# Nanobody substitutions against 3-dehydroquinate dehydratase

The target is 3-dehydroquinate dehydratase from Gammaproteobacteria: MTILLIRHTPSNAVPDASPLPLPARVAGHRLACRDCDSLPALVRCLQRAQRSRPALVLIATAAVDAPQWARYGQALRTALEDLPAPYIEMASNDDDALDEHLHPQHAPAARVVCSSGRQDACRLSLAIAAHRLQAVEG

The starting nanobody, numbered sequentially along its chain: QVQLVESGGGMVQPGGSLRLSCAASGFTFSNYFMSWVRRAPGKGPEWVSTIFDDGKNANYADSVKGRFTISRDNAKNTLYLQMNSLKPEDTALYYCAALSLYEDLPHWGQGTQVTVSS

Backbone model:
């Protein structure tokens, strides 16, 4: 089973100072990572996830200007609504969250906002994902 | 040997409050993400909350946001869940869980029962 991490990093974004190394596995699931630099690329990643059916999707979001929302928002909302897996959003602030702009019928399973940066948001989101996917019954 | 022991459950009326505790031993508590997970009768596990080692990184399920507060005391190796404005749908067995991101499986406690009824 796979956890899919999609990182939206527009080419004009300020990079993190110390990128977090990612583990190969989390809670018995393989962690796969996909980077994208645009909303159309994010839509394509989500469309592929609809077919590959990961157990859970993590989406690291970034700031997007109003013309980009107007142009690609409907396609992105549809891609989220058609996603068969639960997903978690990670953002530096609420304004970057997809849910704040799109309000998809398939709401995120969690929204993680860490003002300390995307590295901490990623670590917390991975822990949440691990605990959500584990069966409590032993 | 890793142990997680929950306590503080019980019966309470709707609108009441409870504080759950989870005592941890057998690992370096301050290196672990800590979570509360609950299982209601006839349902699968439901994630409630996760806390990081810096008090700024905690997250909650929408169903409990604003009513529950997760906290930890690393000096006492103890995790807490303050539950306010309790509802009958909060009735469940509440489990403490610990995860290091570089371990393959989380560690789980045995659970403490919370029952909210009139």
């Amino acid at each position: 089973m796979t956890i899919l991490l999609i990182r939206h990093t527009p080419s004009n974004a300020v990079p993190d100072a110390s990128p977090l190394p990612l583990p190969a596995r989390v809670a018995g699931h393989r962690l796969a990572c996909r980077d994208c630099d645009s909303l159309p690329a994010l839509v394509r990643c989500l469309q592929r996830a609809q077919r590959s059916r990961p157990a859970l999707v993590l989406i690291a979001t970034a700031a997007v200007d109003a013309p980009q929302w107007a142009r690609y928002g409907q396609a992105l909302r549809t891609a989220l609504e058609d996603l068969p897996a639960p997903y978690i959003e990670m953002a530096s602030n609420d304004d970057d969250a997809l849910d704040e702009h799109l309000h998809p019928q398939h709401a995120p399973a969690a929204r993680v906002v860490c003002s300390s940066g995307r590295q901490d948001a990623c670590r917390l989101s991975l822990a949440i994902a691990a605990h959500r996917l584990q069966a409590v019954e032993g | 040997q890793v142990q997680l022991v929950e306590s503080g459950g019980g019966m309470v009326q709707p609108g009441g409050s409870l504080r759950l505790s989870c005592a941890a031993s057998g690992f370096t508590f301050s290196n672990y993400f800590m979570s509360w997970v609950r299982r209601a009768p006839g349902k699968g596990p439901e994630w409630v909350s996760t806390i990081f080692d810096d008090g700024k990184n905690a997250n909650y399920a929408d169903s409990v946001k604003g009513r529950f507060t997760i906290s930890r005391d690393n000096a006492k190796n103890t995790l807490y869940l303050q539950m306010n404005s309790l509802k009958p749908e909060d009735t469940a067995l509440y489990y403490c869980a610990a995860l290091s991101l570089y371990e393959d499986l989380p560690h789980w406690g045995q659970g403490t029962q919370v029952t909210v009824s009139s």

All structures and outcomes here are computed predictions, not laboratory measurements.

## 1. Position 53 in CDR2

D to E at position 53 of the binder is predicted to be very helpful. D53 has no steady target contact, whereas E53 forms a salt bridge with target R123. The charge is unchanged, so the extra methylene probably supplies the necessary reach. This design replaces the start as the reference.

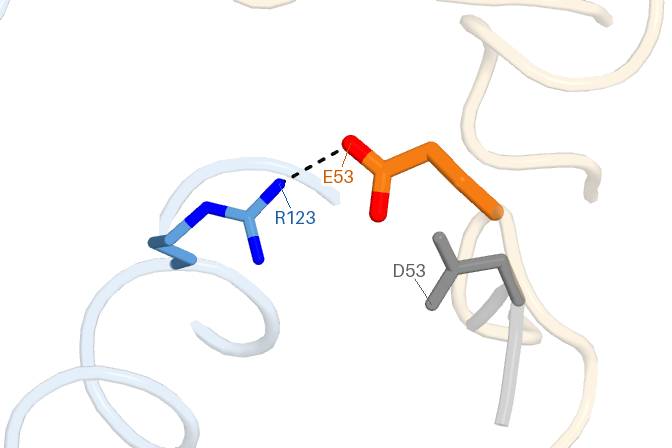
D to E at position 53 beside target R123, with the old side chain gray, the new one orange and the target blue. These views use one predicted model apiece and draw its polar contacts as dashes; the description keeps to bonds found in a majority of the models.

## 2. Position 33 in CDR1

F to E at position 33 is predicted to be very harmful. F33 rests against target R123, L124 and A127, while the E33 design cannot be placed confidently. A carboxylate likely makes a poor replacement for a ring covering nonpolar surface, even with an arginine nearby. F33 stays.

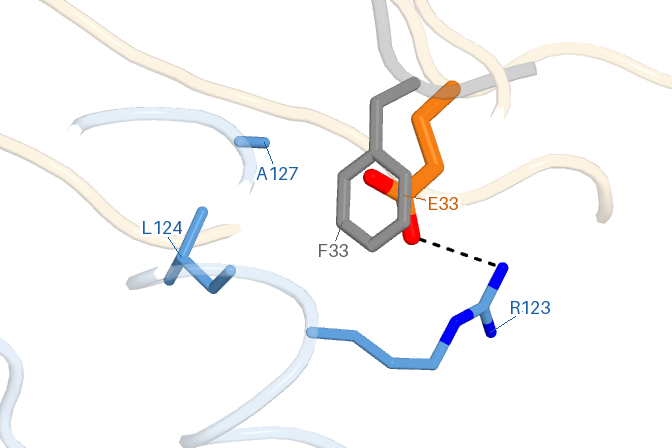
F to E at position 33, with target R123, L124 and A127.

## 3. Position 101 in CDR3

The prediction for L to Y at position 101 is harmful. Leucine touches target R123 and L126; tyrosine instead meets target P23 and hydrogen-bonds to the P21 backbone. Binder N57 and D104 each lose a hydrogen bond. The new loop contacts apparently cannot repay these losses, and L101 remains.

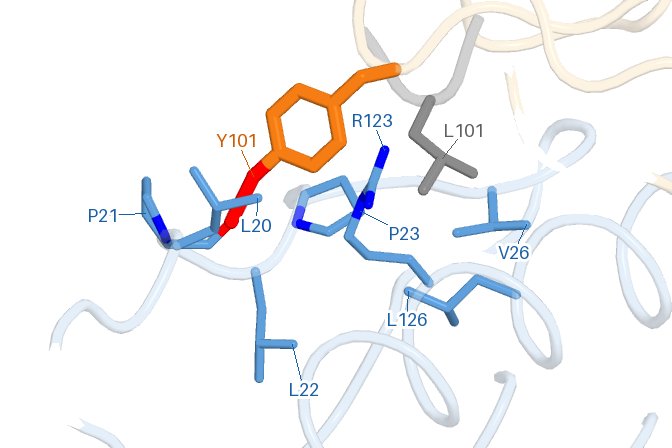
L to Y at position 101, near target P21, P23, R123 and L126.

## 4. Position 35 in CDR1

Changing S to T at position 35 is predicted to be harmful. Both residues touch target H131 and hydrogen-bond to it. Elsewhere, binder P45 gains contact with target V136, while binder D104 loses its backbone bond to target A27. The added methyl may shift how the binder sits. Serine is retained.

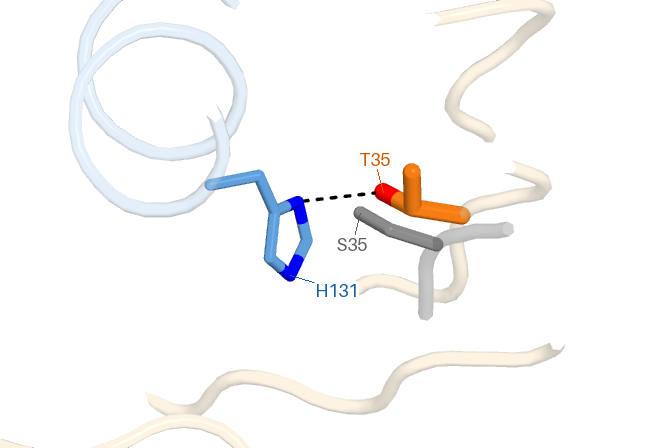
S to T at position 35, beside target H131.

## 5. Position 52 in CDR2

F to S at position 52 is predicted to be helpful, and S52 joins E53 in the reference. The ring lies against target D120 and L124, whereas serine only grazes L124. Binder D104 also loses backbone bonds to target A27 and G28. These contact changes do not explain the improvement.

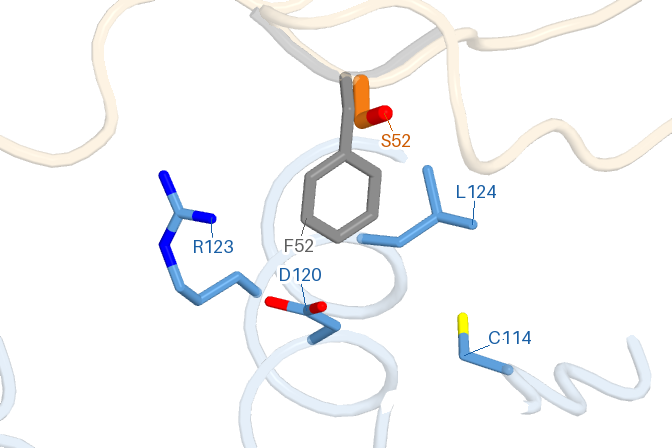
F to S at position 52, near target D120 and L124.

## 6. Position 102 in CDR3

Y to F at position 102 is predicted to be harmless, with no clear benefit. Removing the hydroxyl costs a hydrogen bond to the target P21 backbone, but the ring still meets target P23. Binder D104 regains its backbone bonds to target A27 and G28, perhaps compensating. The reference keeps Y102.

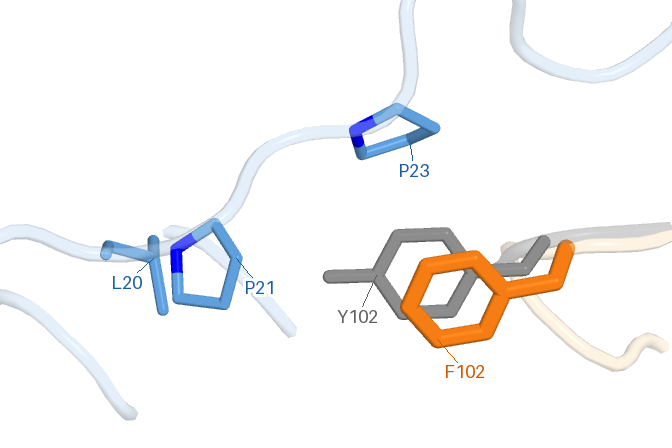
Y to F at position 102, with target L20, P21 and P23.

## 7. Position 106 in CDR3

A helpful effect is predicted for P to Q at position 106. Glutamine keeps proline's contact with target Q134, adds H131 and hydrogen-bonds to the A130 backbone. The backbone of binder A98 also gains a bond to target H131. A longer, polar side chain seems to suit this stretch of helix, and Q106 enters the reference.

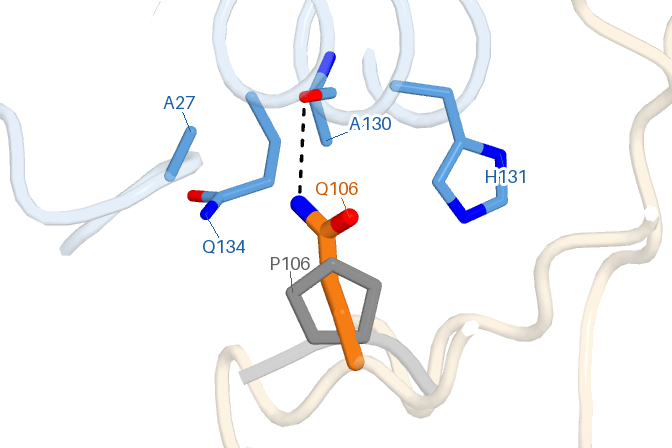
P to Q at position 106, near target A130, H131 and Q134.

## 8. Position 101 in CDR3

L to I at position 101 is predicted to be harmful. Isoleucine still touches target R123 and L126 but loses P23, and the bond from binder A98 to target H131 disappears. Since the two residues are isomers, shape probably matters here, as the tyrosine design also suggests. Leucine stays.

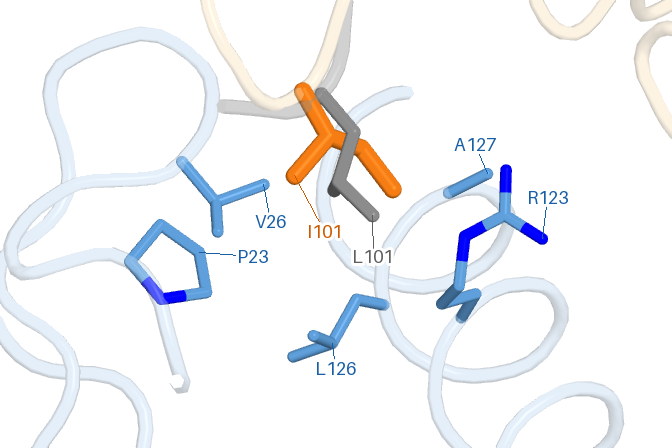
L to I at position 101, near target P23, R123 and L126.

## 9. Position 97 in CDR3

The substitution of A to Q at position 97 is predicted to be very harmful. Alanine simply touches target H131, while glutamine adds hydrogen bonds to H131 and Q134. However, binder A98 and Q106 lose their bonds to target H131 and A130, respectively. The larger residue may disrupt a better arrangement than it creates, so A97 remains.

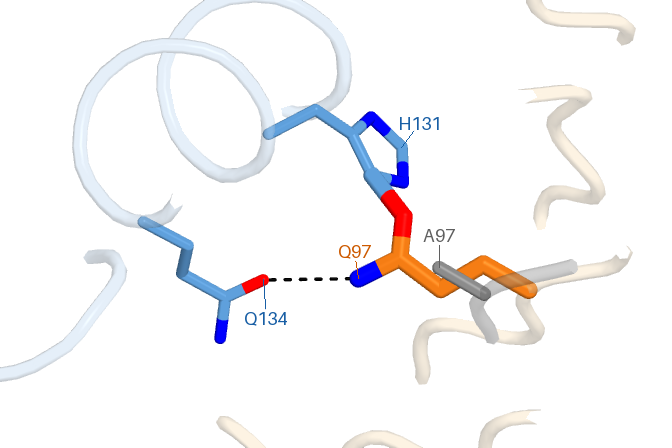
A to Q at position 97, with target H131 and Q134.

## 10. Position 99 in CDR3

Trimming L to A at position 99 is predicted to be harmless. Alanine keeps contact with target H131 but gives up A127 and A130. Binder L101 and Q106, respectively, pick up those two residues, which may explain the tolerance. With no clear gain, the reference retains L99.

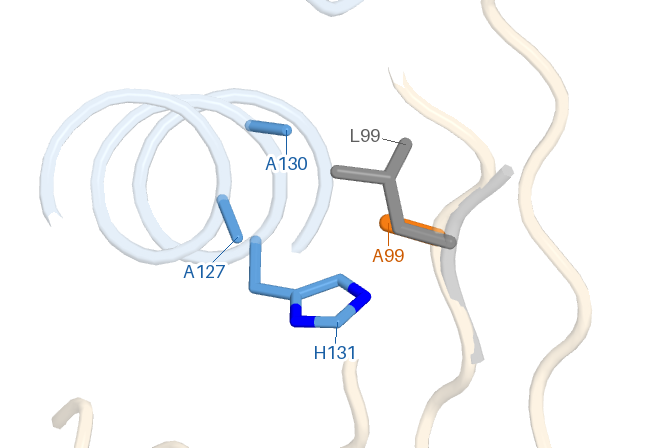
L to A at position 99, with target A127, A130 and H131.

## 11. Position 98 in CDR3

A to L at position 98 is predicted to be very harmful and is not kept. Alanine bonds to target H131 through its backbone, whereas leucine makes no lasting target contact. Binder T50, L101 and Y102 lose contacts too, suggesting that the added bulk displaces CDR3 and disturbs the wider fit.

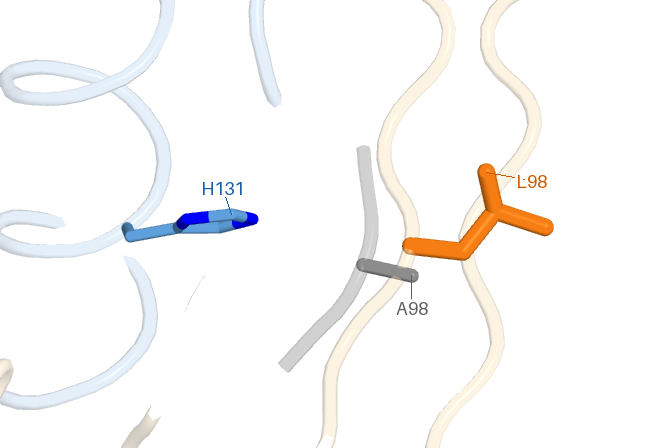
A to L at position 98, beside target H131.

## 12. Position 51 in CDR2

The predicted effect of I to F at position 51 is neutral. Isoleucine only brushes target L124, and phenylalanine has no persistent target contact, so there is probably little to gain or lose. The reference is unchanged.

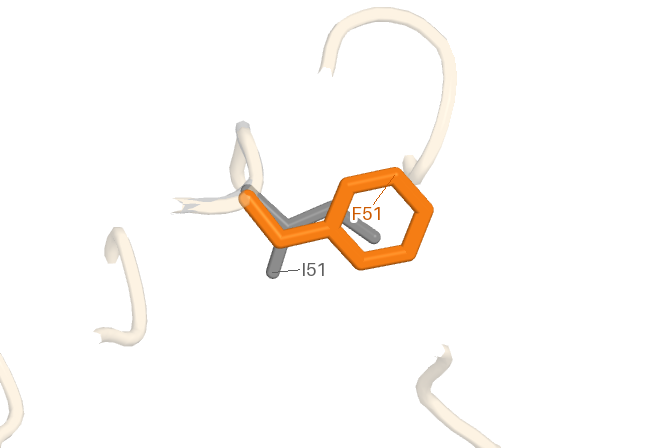
I to F at position 51, with no target residue close enough to draw.

## 13. Position 50 in CDR2

T to F at position 50 is predicted to be very harmful. Threonine meets target L124 and I128, and the ring extends to A127 and H131 as well. Meanwhile, binder S35 and A97 lose their packing against H131, and binder A98 loses its hydrogen bond. The ring likely crowds these partners away. T50 stays.

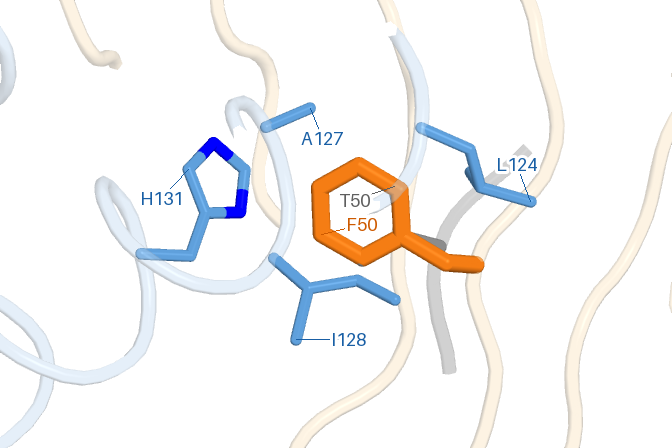
T to F at position 50, with target L124, A127, I128 and H131.

## 14. Position 33 in CDR1

Enlarging F to W at position 33 is predicted to be very harmful. Both rings cover target R123, L124 and A127, but binder A98 loses its bond to target H131, and binder Y102 loses packing against target P21 and L22. The bigger ring may push CDR3 out of place. F33 remains.

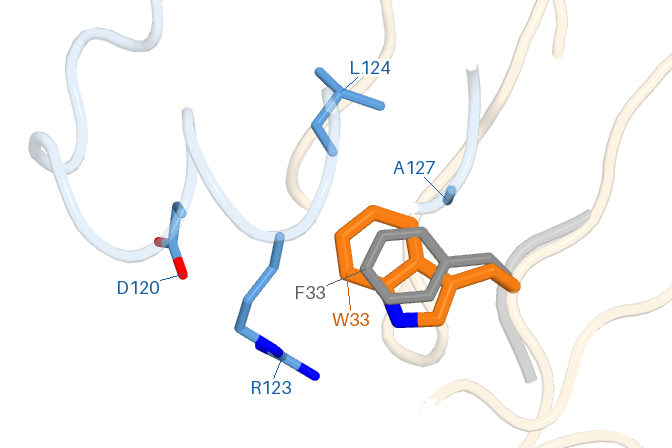
F to W at position 33, near target R123, L124 and A127.

## 15. Position 51 in CDR2

I to V at position 51 is predicted to be harmless, and the reference stands. Either residue makes only glancing contact with target L124. Together with the phenylalanine design, this suggests that the position tolerates hydrophobic side chains of different sizes.

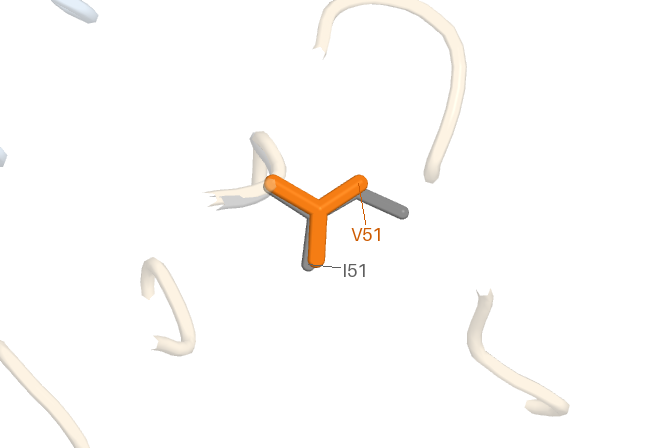
I to V at position 51, with no target residue near enough to show.

## 16. Position 106 in CDR3

For Q to G at position 106, a harmful effect is predicted. Glycine loses the bond to target A130 and the contact with H131, and scarcely reaches Q134. Binder A98 also loses its hydrogen bond. This supports the idea that glutamine's side chain secures the region, and Q106 is kept.

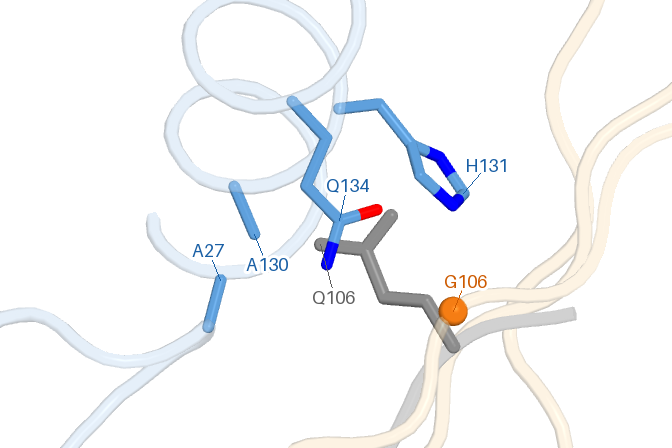
Q to G at position 106, near target A130, H131 and Q134.

## 17. Position 35 in CDR1

S to N at position 35 is predicted to be very harmful. Like serine, asparagine touches and hydrogen-bonds to target H131. Yet binder A97 and A98 lose their hold on that histidine, and binder Q106 loses its bond to target A130. As with threonine, extra bulk seems poorly accommodated, so S35 stays.

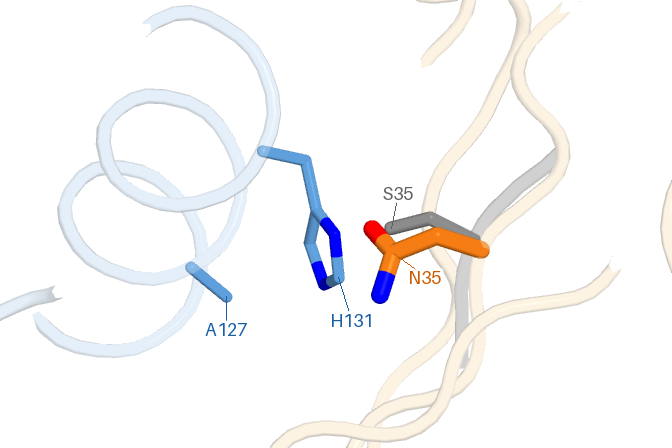
S to N at position 35, with target A127 and H131.

## What the predictions favor

The best design carries D to E at position 53, F to S at position 52 and P to Q at position 106. It is predicted to be far better than the start, with a confidently modelled interface.

Its sequence is: QVQLVESGGGMVQPGGSLRLSCAASGFTFSNYFMSWVRRAPGKGPEWVSTISEDGKNANYADSVKGRFTISRDNAKNTLYLQMNSLKPEDTALYYCAALSLYEDLQHWGQGTQVTVSS

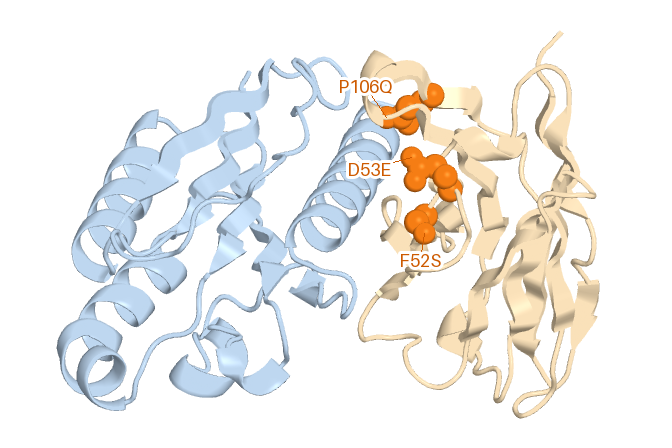
The final complex, with the target pale blue, the binder pale orange and the substituted side chains as orange spheres.

Along the target helix from R123 to I128, the predictions favor phenylalanine at binder position 33, a compact threonine at 50, leucine at 101 and a glutamate at 53 that can reach target R123. Serine is preferred to phenylalanine at 52, for unclear reasons.

Around target H131, they favor small binder residues (S35, A97 and A98), with Q106 reaching the target A130 backbone. Binder Y102 and D104 hold the target loop from P21 to G28, while binder W47 and N59 meet the target strand around R111. Of those four, only Y102 is varied, and it tolerates phenylalanine. Positions 51 and 99 also accept the substitutions tried.

The predictions argue against glutamate or tryptophan at 33, tyrosine or isoleucine at 101, glycine at 106 and, most consistently, added bulk at 35, 50, 97 or 98. Near target H131, they favor side chains that leave their neighbors' contacts intact over those that add contacts at their neighbors' expense.